Interviewer: The lone phenylalanine of our target, the cell division protein ZapA, sits in a loop just past a lysine-arginine-lysine run. Our binder is an antibody Fv, numbered sequentially along each chain.

The target is: MSLHSQSINVVNILGTEYSLKAPEGEEQTLSQAAHMLNVALSETKRKFPTLIGDKLLVLAALNLCSRQIELQREHQRTLEQTQAKVDAAVDAIARTLGEP

The starting heavy and light chains are: VH: EVQLVESGGGLVQPGGSLRLSCAASGFKFRRYDMNWVRQAPGKGLEWVGEITIMFAFITTHYAESVKGRFTISRDDSKNSLYLQMNSLKTEDTAVYYCARGNDYLGPDSEDRFGMDPWGQGTTVTVSS VL: DIVMTQTPLSLSVTPGQPASISCKSSQSLLEDYGVTYFNWVLQKPGQSPQRLIYEVSNRSSGVPDRFSGSGSGTDFTLKISRVEAEDVGVYYCMQGLQRTTFGQGTKLEIK

Structure prediction before any mutation:
């Protein structure tokens, strides 16, 4: 890893600045992830104004994890539905070719 | 297509009650906060209240002008938002809109900021 | 509550000319996480409101690039670079930081 292939990115999360080195080509991903995290923290604070510090972070993280699990379940259902459609199409094509 | 359709408006005497409904379609309703906003004849927009969701917690917030008289609820299994209005006053006369709020965990930045879309509105008239 | 104050309240513009609407909040919309809950909404005659700009400066899908938003803290601006007949209506600023509030509205008309 050379010094010319990396730059230091400063992101502000939960009122704290972090100096992070993004992998080459992932600078935009780091910026987008930091923004998403700050929005989640901001919304959690708005909905629960008395939460601070660790409790705020934990609740925001739980919401992010819950959404990730939901997305994984939705992705799996989509894959299963797509496979079923492919299987049905293959069967239909085979029936057409086998009965000319 | 994302749609919100309000219903339940009508003519009511002062002190009466009315329940508005908002039917949602075309999006994952339970992922979004929801709002009621009203517009008195010839006037600007006035936020009425919101119902918010975070993980397992549901909270409601109201404008001071309606607090204690109006109740917002939702039924995620029916993709429906409700506004129960009690002790109605003549100043409650308005077109009532439902508006989709934030999905703050959504991947699209546009969805993380609410008040889009709005329904067509339903008219409530409170007169003696 | 955060009071949102728009100026002007009425604006009459010759087609093809620019227009600018100012909105000032009674307290800063800055918050610890760098999120500014500020939108612009347009209500065309006889229609429901529609969002134009979210988070200060981002155009909603389908909004022409002649609309632009800017500002920070307490001072926000909506600009229309060349006004067209379809732009008539009432423009509202709004904040979502605390108990959503709207500005009074700015009625834009074609001269």
């Amino acid at each position: 890893m050379s010094l010319h292939s990396q730059s230091i990115n400063v992101v502000n999360i939960l009122g704290t600045e972090y100096s992070l080195k993004a992998p080459e080509g992932e600078e935009q991903t780091l910026s987008q992830a930091a923004h998403m995290l700050n929005v989640a923290l901001s919304e959690t604070k708005r909905k629960f104004p008395t939460l601070i510090g660790d409790k705020l972070l934990v609740l925001a993280a739980l919401n992010l994890c819950s959404r990730q699990i939901e997305l994984q379940r939705e992705h799996q259902r989509t894959l299963e539905q797509t496979q079923a459609k492919v299987d049905a199409a293959v069967d239909a094509i085979a029936r057409t070719l086998g009965e000319p | 297509e994302v749609q919100l359709v309000e219903s339940g408006g009508g003519l009511v005497q002062p002190g009466g009650s009315l329940r508005l409904s908002c039917a949602a379609s075309g999006f994952k309703f339970r992922r979004y906060d929801m709002n009621w906003v009203r517009q008195a004849p010839g006037k600007g927009l006035e936020w009425v209240g919101e119902i918010t969701i975070m993980f397992a917690f549901i909270t409601t917030h109201y404008a001071e002008s309606v607090k204690g008289r109006f109740t917002i609820s939702r039924d995620d299994s029916k993709n429906s938002l409700y506004l129960q209005m009690n002790s109605l006053k003549t100043e409650d006369t308005a077109v009532y809109y439902c508006a989709r709020g934030n999905d703050y965990l959504g991947p699209d930045s546009e969805d993380r900021f609410g008040m889009d879309p709005w329904g067509q509105g339903t008219t409530v008239t409170v007169s003696s | 509550d955060i009071v949102m104050t728009q100026t002007p309240l009425s604006l009459s513009v010759t087609p093809g000319q620019p227009a600018s609407i100012s909105c000032k909040s009674s307290q800063s919309l800055l918050e610890d996480y760098g999120v500014t809950y500020f939108n612009w909404v347009l209500q065309k005659p006889g229609q429901s409101p529609q969002r134009l700009i979210y988070e200060v400066s981002n155009r909603s899908s389908g909004v022409p690039d002649r609309f632009s938003g800017s500002g920070s803290g307490t001072d926000f601006t909506l600009k229309i670079s060349r006004v067209e007949a379809e732009d008539v209506g009432v423009y509202y600023c709004m904040q979502g930081l605390q108990r959503t509030t709207f500005g009074q509205g700015t009625k834009l008309e074609i001269k």

Designer: Every structure and binding outcome here is computed, not measured. I label binder residues heavy or light; all others belong to ZapA. Each mutant is built on and compared with the incumbent, the best design so far.

Interviewer: Does heavy arginine 31 to serine do anything to binding?

Designer: Not really; it's predicted to be neutral, so the incumbent stays. This CDR-H1 arginine forms salt bridges with Glu70 and Glu74 but lies against the like-charged Arg67. Serine gives up both attraction and repulsion, while heavy Lys28 picks up Glu70, which may even things out.

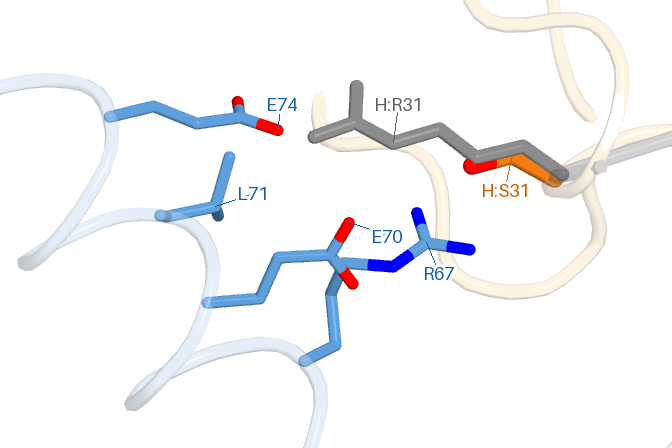
Heavy arginine 31 to serine near Arg67, Glu70 and Glu74, with the old side chain gray, the new orange and target residues blue. Each close-up shows one of several predicted models, with close polar atoms joined by dashes; the text follows the consensus of the predictions, so the two can differ.

Interviewer: Does heavy arginine 112 to phenylalanine, with light glutamate 31 to methionine, make it bind better?

Designer: No, predicted binding stays about the same, and neither is kept. In CDR-H3, the phenylalanine retains Val39 and adds Glu43. In CDR-L1, methionine trades a hydrogen bond to Ser42 for packing against Ser42 and Lys45, while light Tyr33 loses Lys45.

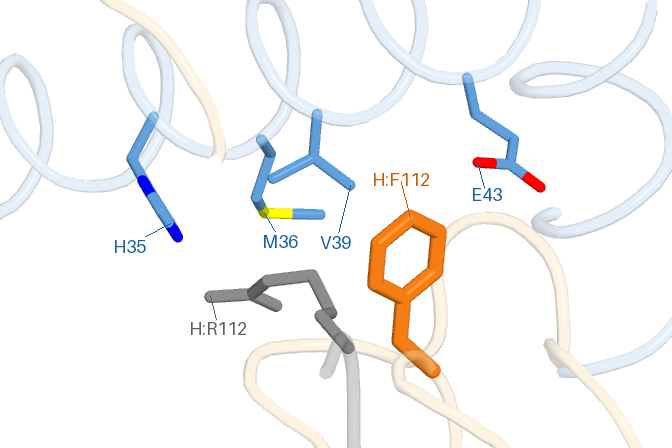
Heavy arginine 112 to phenylalanine, beside Val39 and Glu43.

Interviewer: Say whether this hurts or helps: heavy isoleucine 53 to aspartate, heavy aspartate 103 to glutamine, heavy arginine 112 to phenylalanine and light leucine 97 to aspartate.

Designer: It hurts in the prediction, so the set is dropped. In the incumbent, heavy Asp103 pairs with Arg67, heavy Ile53 grazes Lys47, and the light Leu97 backbone bonds to Arg46. Removing that charge pair may matter, but the mutant can't be placed reliably, so contacts can't explain the result.

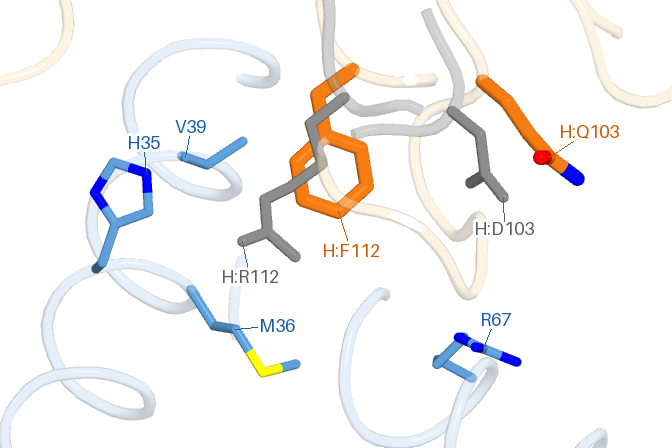
Heavy arginine 112 to phenylalanine and heavy aspartate 103 to glutamine, with Val39 and Arg67.

Interviewer: Would swapping the incumbent for the heavy phenylalanine 55 to leucine mutant improve our hit?

Designer: Yes, a predicted improvement, and it becomes the incumbent. This CDR-H2 phenylalanine rests on Ser66, its backbone hydrogen-bonded to Asn63. Leucine packs against Asn63 instead, and light Glu55 gains a hydrogen bond to His35. A smaller hydrophobic side chain may settle more easily against this helix.

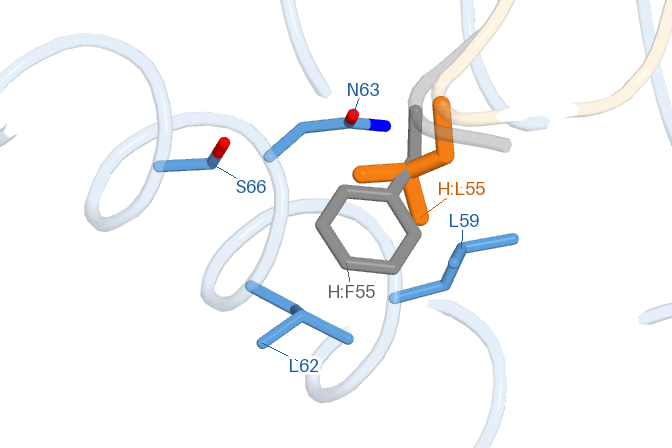
Heavy phenylalanine 55 to leucine, near Leu62, Asn63 and Ser66.

Interviewer: True or false: heavy proline 107 to threonine, with light glycine 34 to alanine, makes a weaker binder.

Designer: False, it's predicted to be stronger, and both carry forward. The CDR-H3 proline only brushes Met36, whereas threonine lies against Leu71. In CDR-L1, alanine's methyl meets Asn38 and Val39, where glycine has no lasting contact. The pose also shifts, bringing heavy Phe57 onto Leu59 and heavy Thr59 onto Phe48, and parting heavy Arg31 from Arg67. Neither edit can take the credit alone.

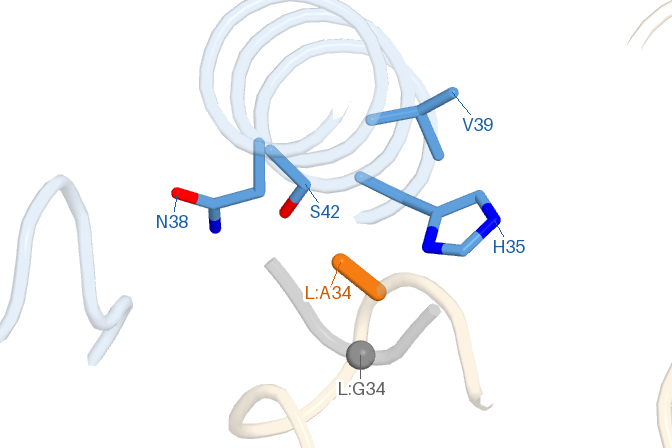
Light glycine 34 to alanine near Asn38 and Val39, with the old binder laid onto the new pose.

Interviewer: How would binding shift with light tyrosine 33 to lysine and light glycine 96 to leucine?

Designer: It's expected to weaken, so neither is kept. Lysine reaches Asn12, where the tyrosine now has no steady partner, but the CDR-L3 leucine loses glycine's faint touch on Arg46. The pose moves, taking heavy Ile53 off Lys47, heavy Phe57 off Leu59 and heavy Thr59 off Phe48. That loosening of CDR-H2 may be the cost.

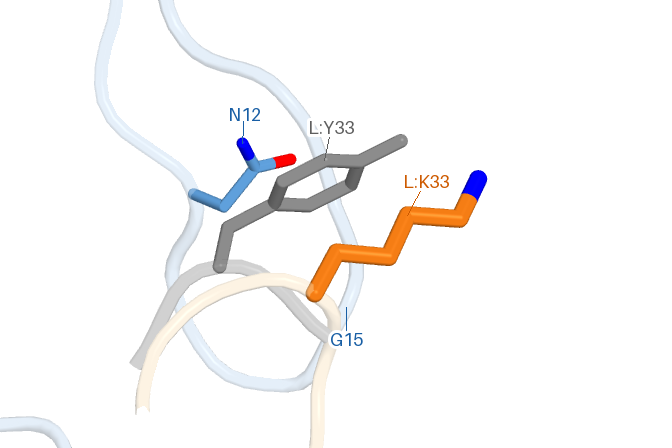
Light tyrosine 33 to lysine near Asn12 and Gly15, with the old binder laid onto the new pose.

Interviewer: Take heavy phenylalanine 57 to methionine, heavy tyrosine 104 to glutamine, heavy leucine 105 to tryptophan and heavy glycine 106 to tryptophan. Do they affect binding at all?

Designer: Yes, they greatly weaken predicted binding, and the incumbent stands. Methionine keeps Phe48 and Leu59, but heavy positions 104 and 106 lose their backbone hydrogen bonds to Arg67, although heavy Trp105 gains one. Heavy Trp106 presses against Val39, Ala40, Glu43 and Asn63. So much bulk plausibly distorts CDR-H3, though no edit is isolated.

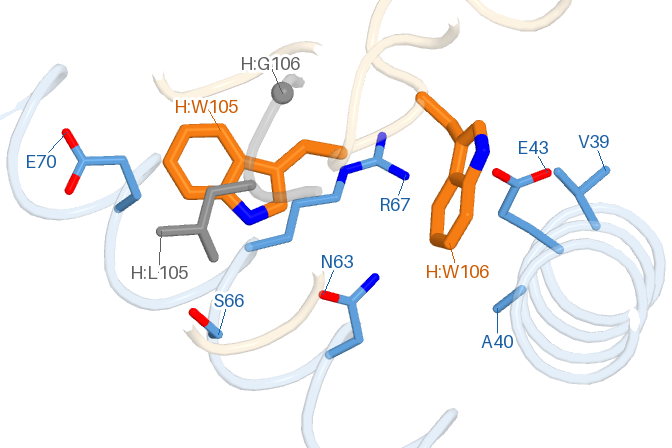
Heavy leucine 105 and heavy glycine 106 to tryptophan, with Val39, Glu43, Asn63, Arg67 and Glu70.

Interviewer: Does heavy threonine 52 to valine make it bind better?

Designer: Yes, predicted binding goes up, and valine joins the incumbent. Both residues sit against Lys47 from CDR-H2. Valine replaces a hydroxyl with a methyl, which probably suits the lysine's hydrocarbon stem. Elsewhere, light Asp32 gains a salt bridge with Lys45.

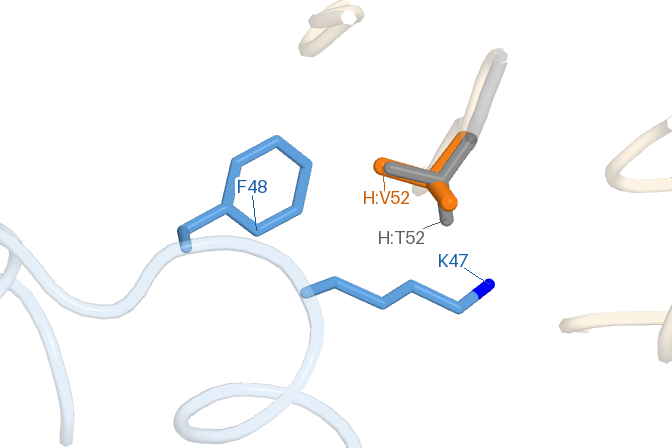
Heavy threonine 52 to valine, beside Lys47 and Phe48.

Interviewer: Does heavy leucine 105 to tyrosine hurt or help?

Designer: It hurts modelled binding, so leucine stays. Leucine lies against Ser66 and Arg67, tyrosine against Ser66 and Glu70. Hydrogen bonds from heavy Asn102 to Lys47 and from the heavy Tyr104 backbone to Asn63 disappear, suggesting that the ring unsettles its CDR-H3 neighbors.

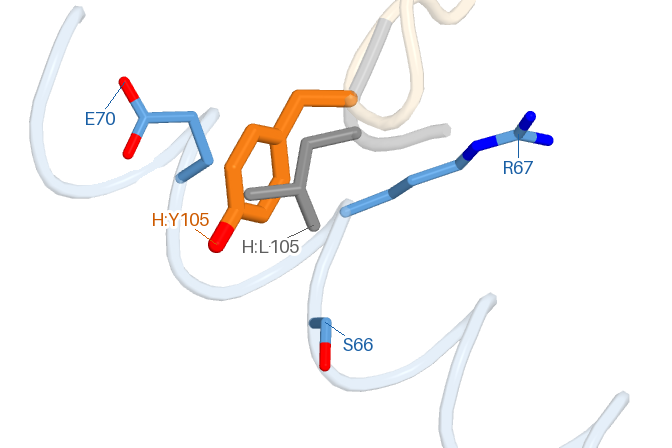
Heavy leucine 105 to tyrosine, near Ser66, Arg67 and Glu70.

Interviewer: Would the light glutamate 31 to leucine mutant improve on the incumbent?

Designer: No, it's predicted to be a lateral change and isn't adopted. A salt bridge with Lys45 gives way to packing against Ser42, while light Asp32 leans on Lys45. The glutamate's charge seems dispensable.

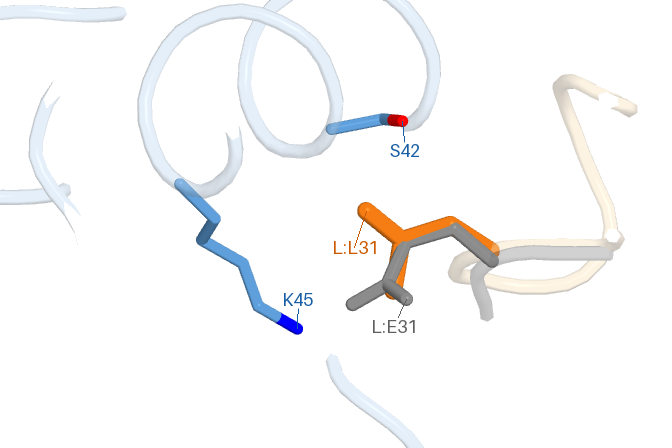
Light glutamate 31 to leucine, beside Ser42 and Lys45.

Interviewer: True or false: light glycine 96 to serine weakens the binder.

Designer: False; computed binding barely shifts, and glycine stays. Either residue only skims Arg46, so the added hydroxyl apparently finds nothing useful to do.

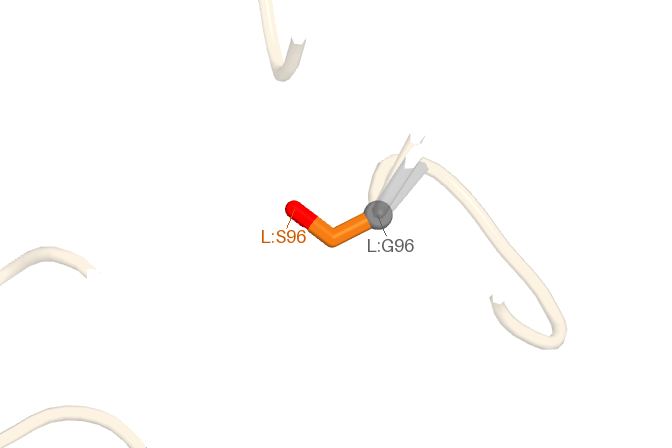
Light glycine 96 to serine, with no target residue close enough to draw.

Interviewer: How would binding shift with light aspartate 32 to asparagine?

Designer: It's predicted not to shift, so the incumbent holds. Aspartate touches Leu14 and pairs with Lys45. The neutral amide instead hydrogen-bonds to the Asn38 backbone and rests on Asn38 and Ser42, while heavy Glu50 gains a salt bridge with Arg46. It looks like an even trade.

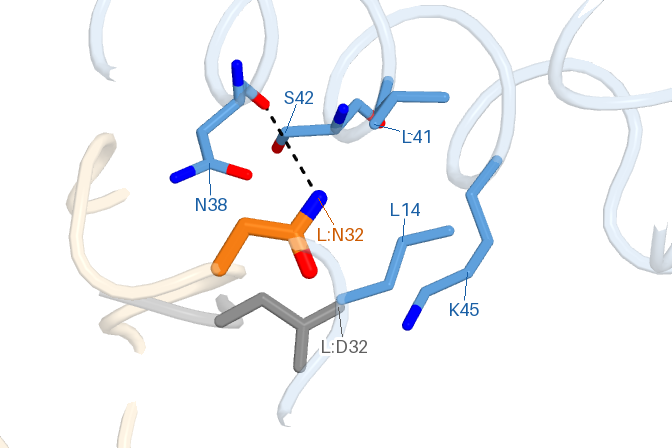
Light aspartate 32 to asparagine, among Leu14, Asn38, Ser42 and Lys45.

Interviewer: Does heavy phenylalanine 57 to tyrosine do anything?

Designer: Not really; it's modelled as neutral and isn't kept. Both rings cover Phe48 and Leu59. Heavy Val52 also reaches Phe48, and heavy Leu55 reaches Leu59, without evident benefit. The hydroxyl seems merely tolerated.

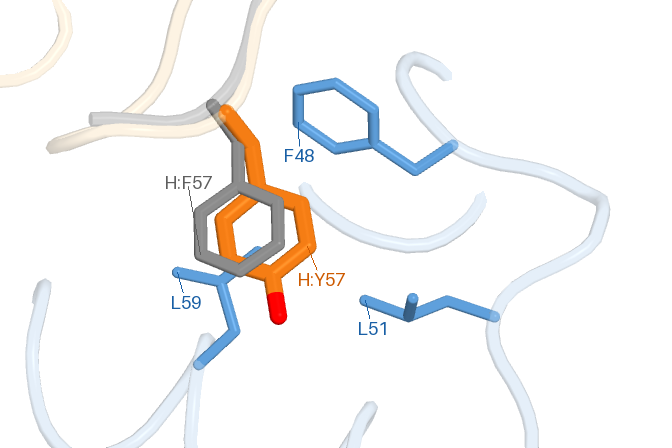
Heavy phenylalanine 57 to tyrosine, near Phe48, Leu51 and Leu59.

Interviewer: Does heavy threonine 59 to tyrosine, with light tyrosine 37 to serine, make it bind better?

Designer: No, it's predicted to bind far worse, and both are dropped. In the incumbent, heavy Thr59 touches Phe48, while light Tyr37 in CDR-L1 lies against Arg46 and hydrogen-bonds to Ser42 and the Glu43 backbone. The mutant has no trustworthy pose, so crowding at Phe48 and losing the ring on Arg46 are only guesses.

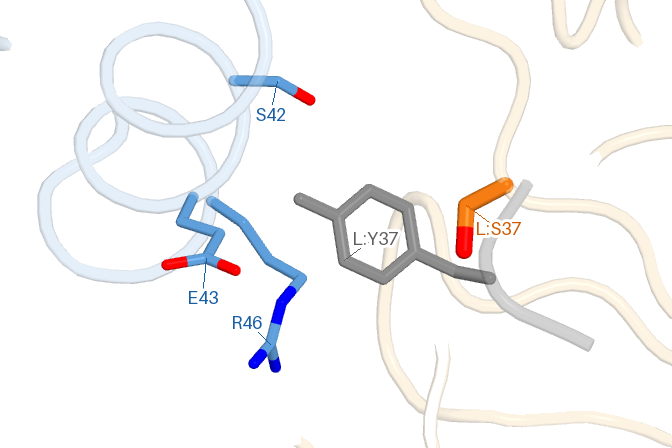
Light tyrosine 37 to serine, with Ser42, Glu43 and Arg46.

Interviewer: Say whether these hurt or help: heavy tyrosine 104 to isoleucine, heavy leucine 105 to tryptophan, heavy arginine 112 to serine and light leucine 97 to aspartate.

Designer: They hurt predicted binding badly, and none is kept. Heavy position 104 loses its backbone bond to Arg67, and serine gives up the arginine's packing against Val39 and Arg67. Tryptophan adds Glu70, while light position 97 still just grazes Arg46. A disrupted CDR-H3 seems likely, but I can't blame one edit.

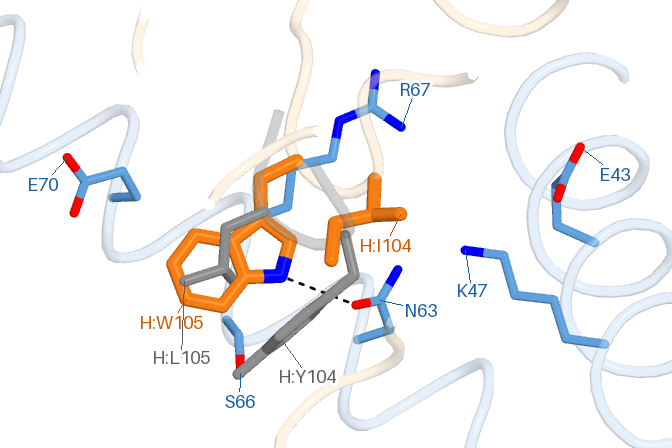
Heavy leucine 105 to tryptophan and heavy tyrosine 104 to isoleucine, near Asn63, Ser66, Arg67 and Glu70.

Interviewer: Would heavy valine 52 to threonine, heavy leucine 55 to phenylalanine, heavy threonine 107 to serine and heavy arginine 112 to asparagine improve our hit?

Designer: No, that's a large predicted setback, so the incumbent stays. Threonine still meets Lys47, but phenylalanine sits on Ser66 where leucine now reaches Leu62. Serine loses Leu71, and asparagine keeps Val39 but loses Arg67. The first two edits undo earlier gains, which probably contributes.

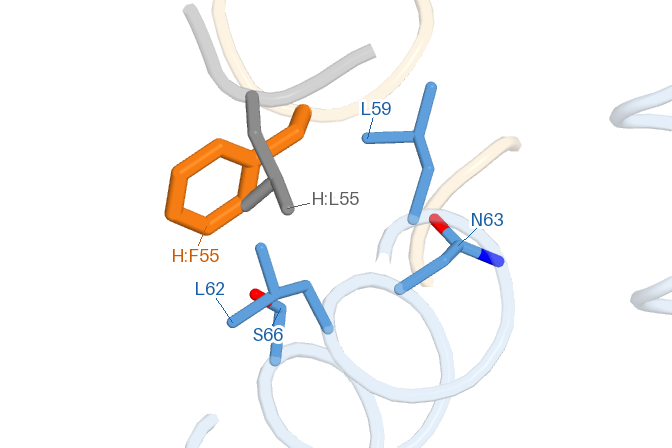
Heavy leucine 55 to phenylalanine, near Leu62, Asn63 and Ser66.

Interviewer: True or false: light glutamate 31 to leucine, light aspartate 32 to phenylalanine, light tyrosine 33 to glycine and light tyrosine 37 to phenylalanine make a weaker binder.

Designer: False, it's predicted to be stronger, and all are kept. The salt bridges to Lys45 give way to packing: light Leu31 covers Ser42 and Lys45, its backbone bonding to Ser42, and light Phe32 spans Leu14, Leu41, Ser42 and Lys45. Glycine gives up the tyrosine's contact with Asn12. Light Phe37 loses the hydrogen bonds but stays against Ser42 and Arg46. This patch seems to welcome hydrophobic cover, though the leucine alone is neutral and the gain belongs to the set.

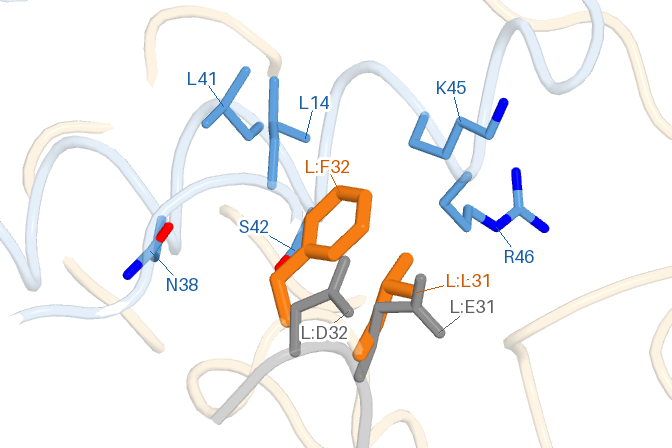
Light aspartate 32 to phenylalanine and light glutamate 31 to leucine, among Leu14, Leu41, Ser42 and Lys45.

Interviewer: Which design comes out best overall?

Designer: That mutant, predicted to bind far better than the start, with a confidently modelled interface. It carries heavy Val52, Leu55 and Thr107, and light Leu31, Phe32, Gly33, Ala34 and Phe37.

Its sequences are: VH: EVQLVESGGGLVQPGGSLRLSCAASGFKFRRYDMNWVRQAPGKGLEWVGEIVIMLAFITTHYAESVKGRFTISRDDSKNSLYLQMNSLKTEDTAVYYCARGNDYLGTDSEDRFGMDPWGQGTTVTVSS VL: DIVMTQTPLSLSVTPGQPASISCKSSQSLLLFGAVTFFNWVLQKPGQSPQRLIYEVSNRSSGVPDRFSGSGSGTDFTLKISRVEAEDVGVYYCMQGLQRTTFGQGTKLEIK

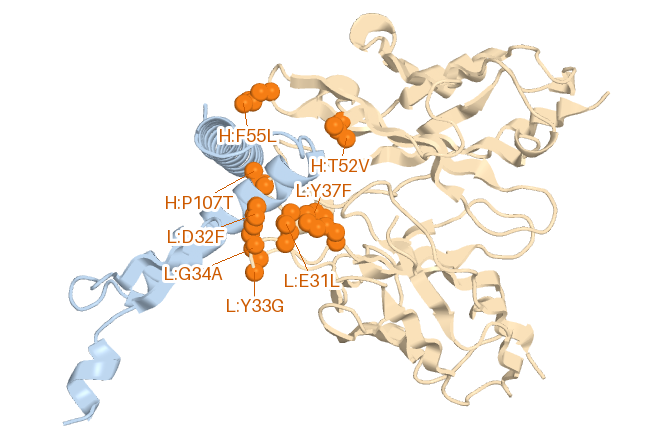
The whole final complex, with the target pale blue, the binder pale orange and side chains that differ from the start as orange spheres.

Interviewer: So what does ZapA want from a binder?

Designer: The predictions favor a hydrophobic CDR-H2 around Lys47, Phe48, Leu59 and Leu62: valine at heavy 52, the unvaried methionine at heavy 54, leucine at heavy 55, and phenylalanine or tyrosine at heavy 57. Nearby, heavy Asp33 and heavy Glu50 pair with Lys47 and Arg46.

In CDR-H3, they favor backbone hydrogen bonds from heavy Tyr104 and heavy Gly106 to the helix bearing Asn63 and Arg67, with leucine at heavy 105 and threonine at heavy 107 reaching Leu71 and Glu74. In CDR-L1, they favor nonpolar side chains at light 31, 32, 34 and 37, covering Leu14 and the helix from Asn38 to Arg46, although that evidence comes from grouped edits.

They disfavor phenylalanine at heavy 55 and large aromatics at heavy 105. Less certainly, because the edits come in combinations, they argue against bulk at heavy 59, heavy 106 or light 96, and against removing the ring at heavy 104 or light 37.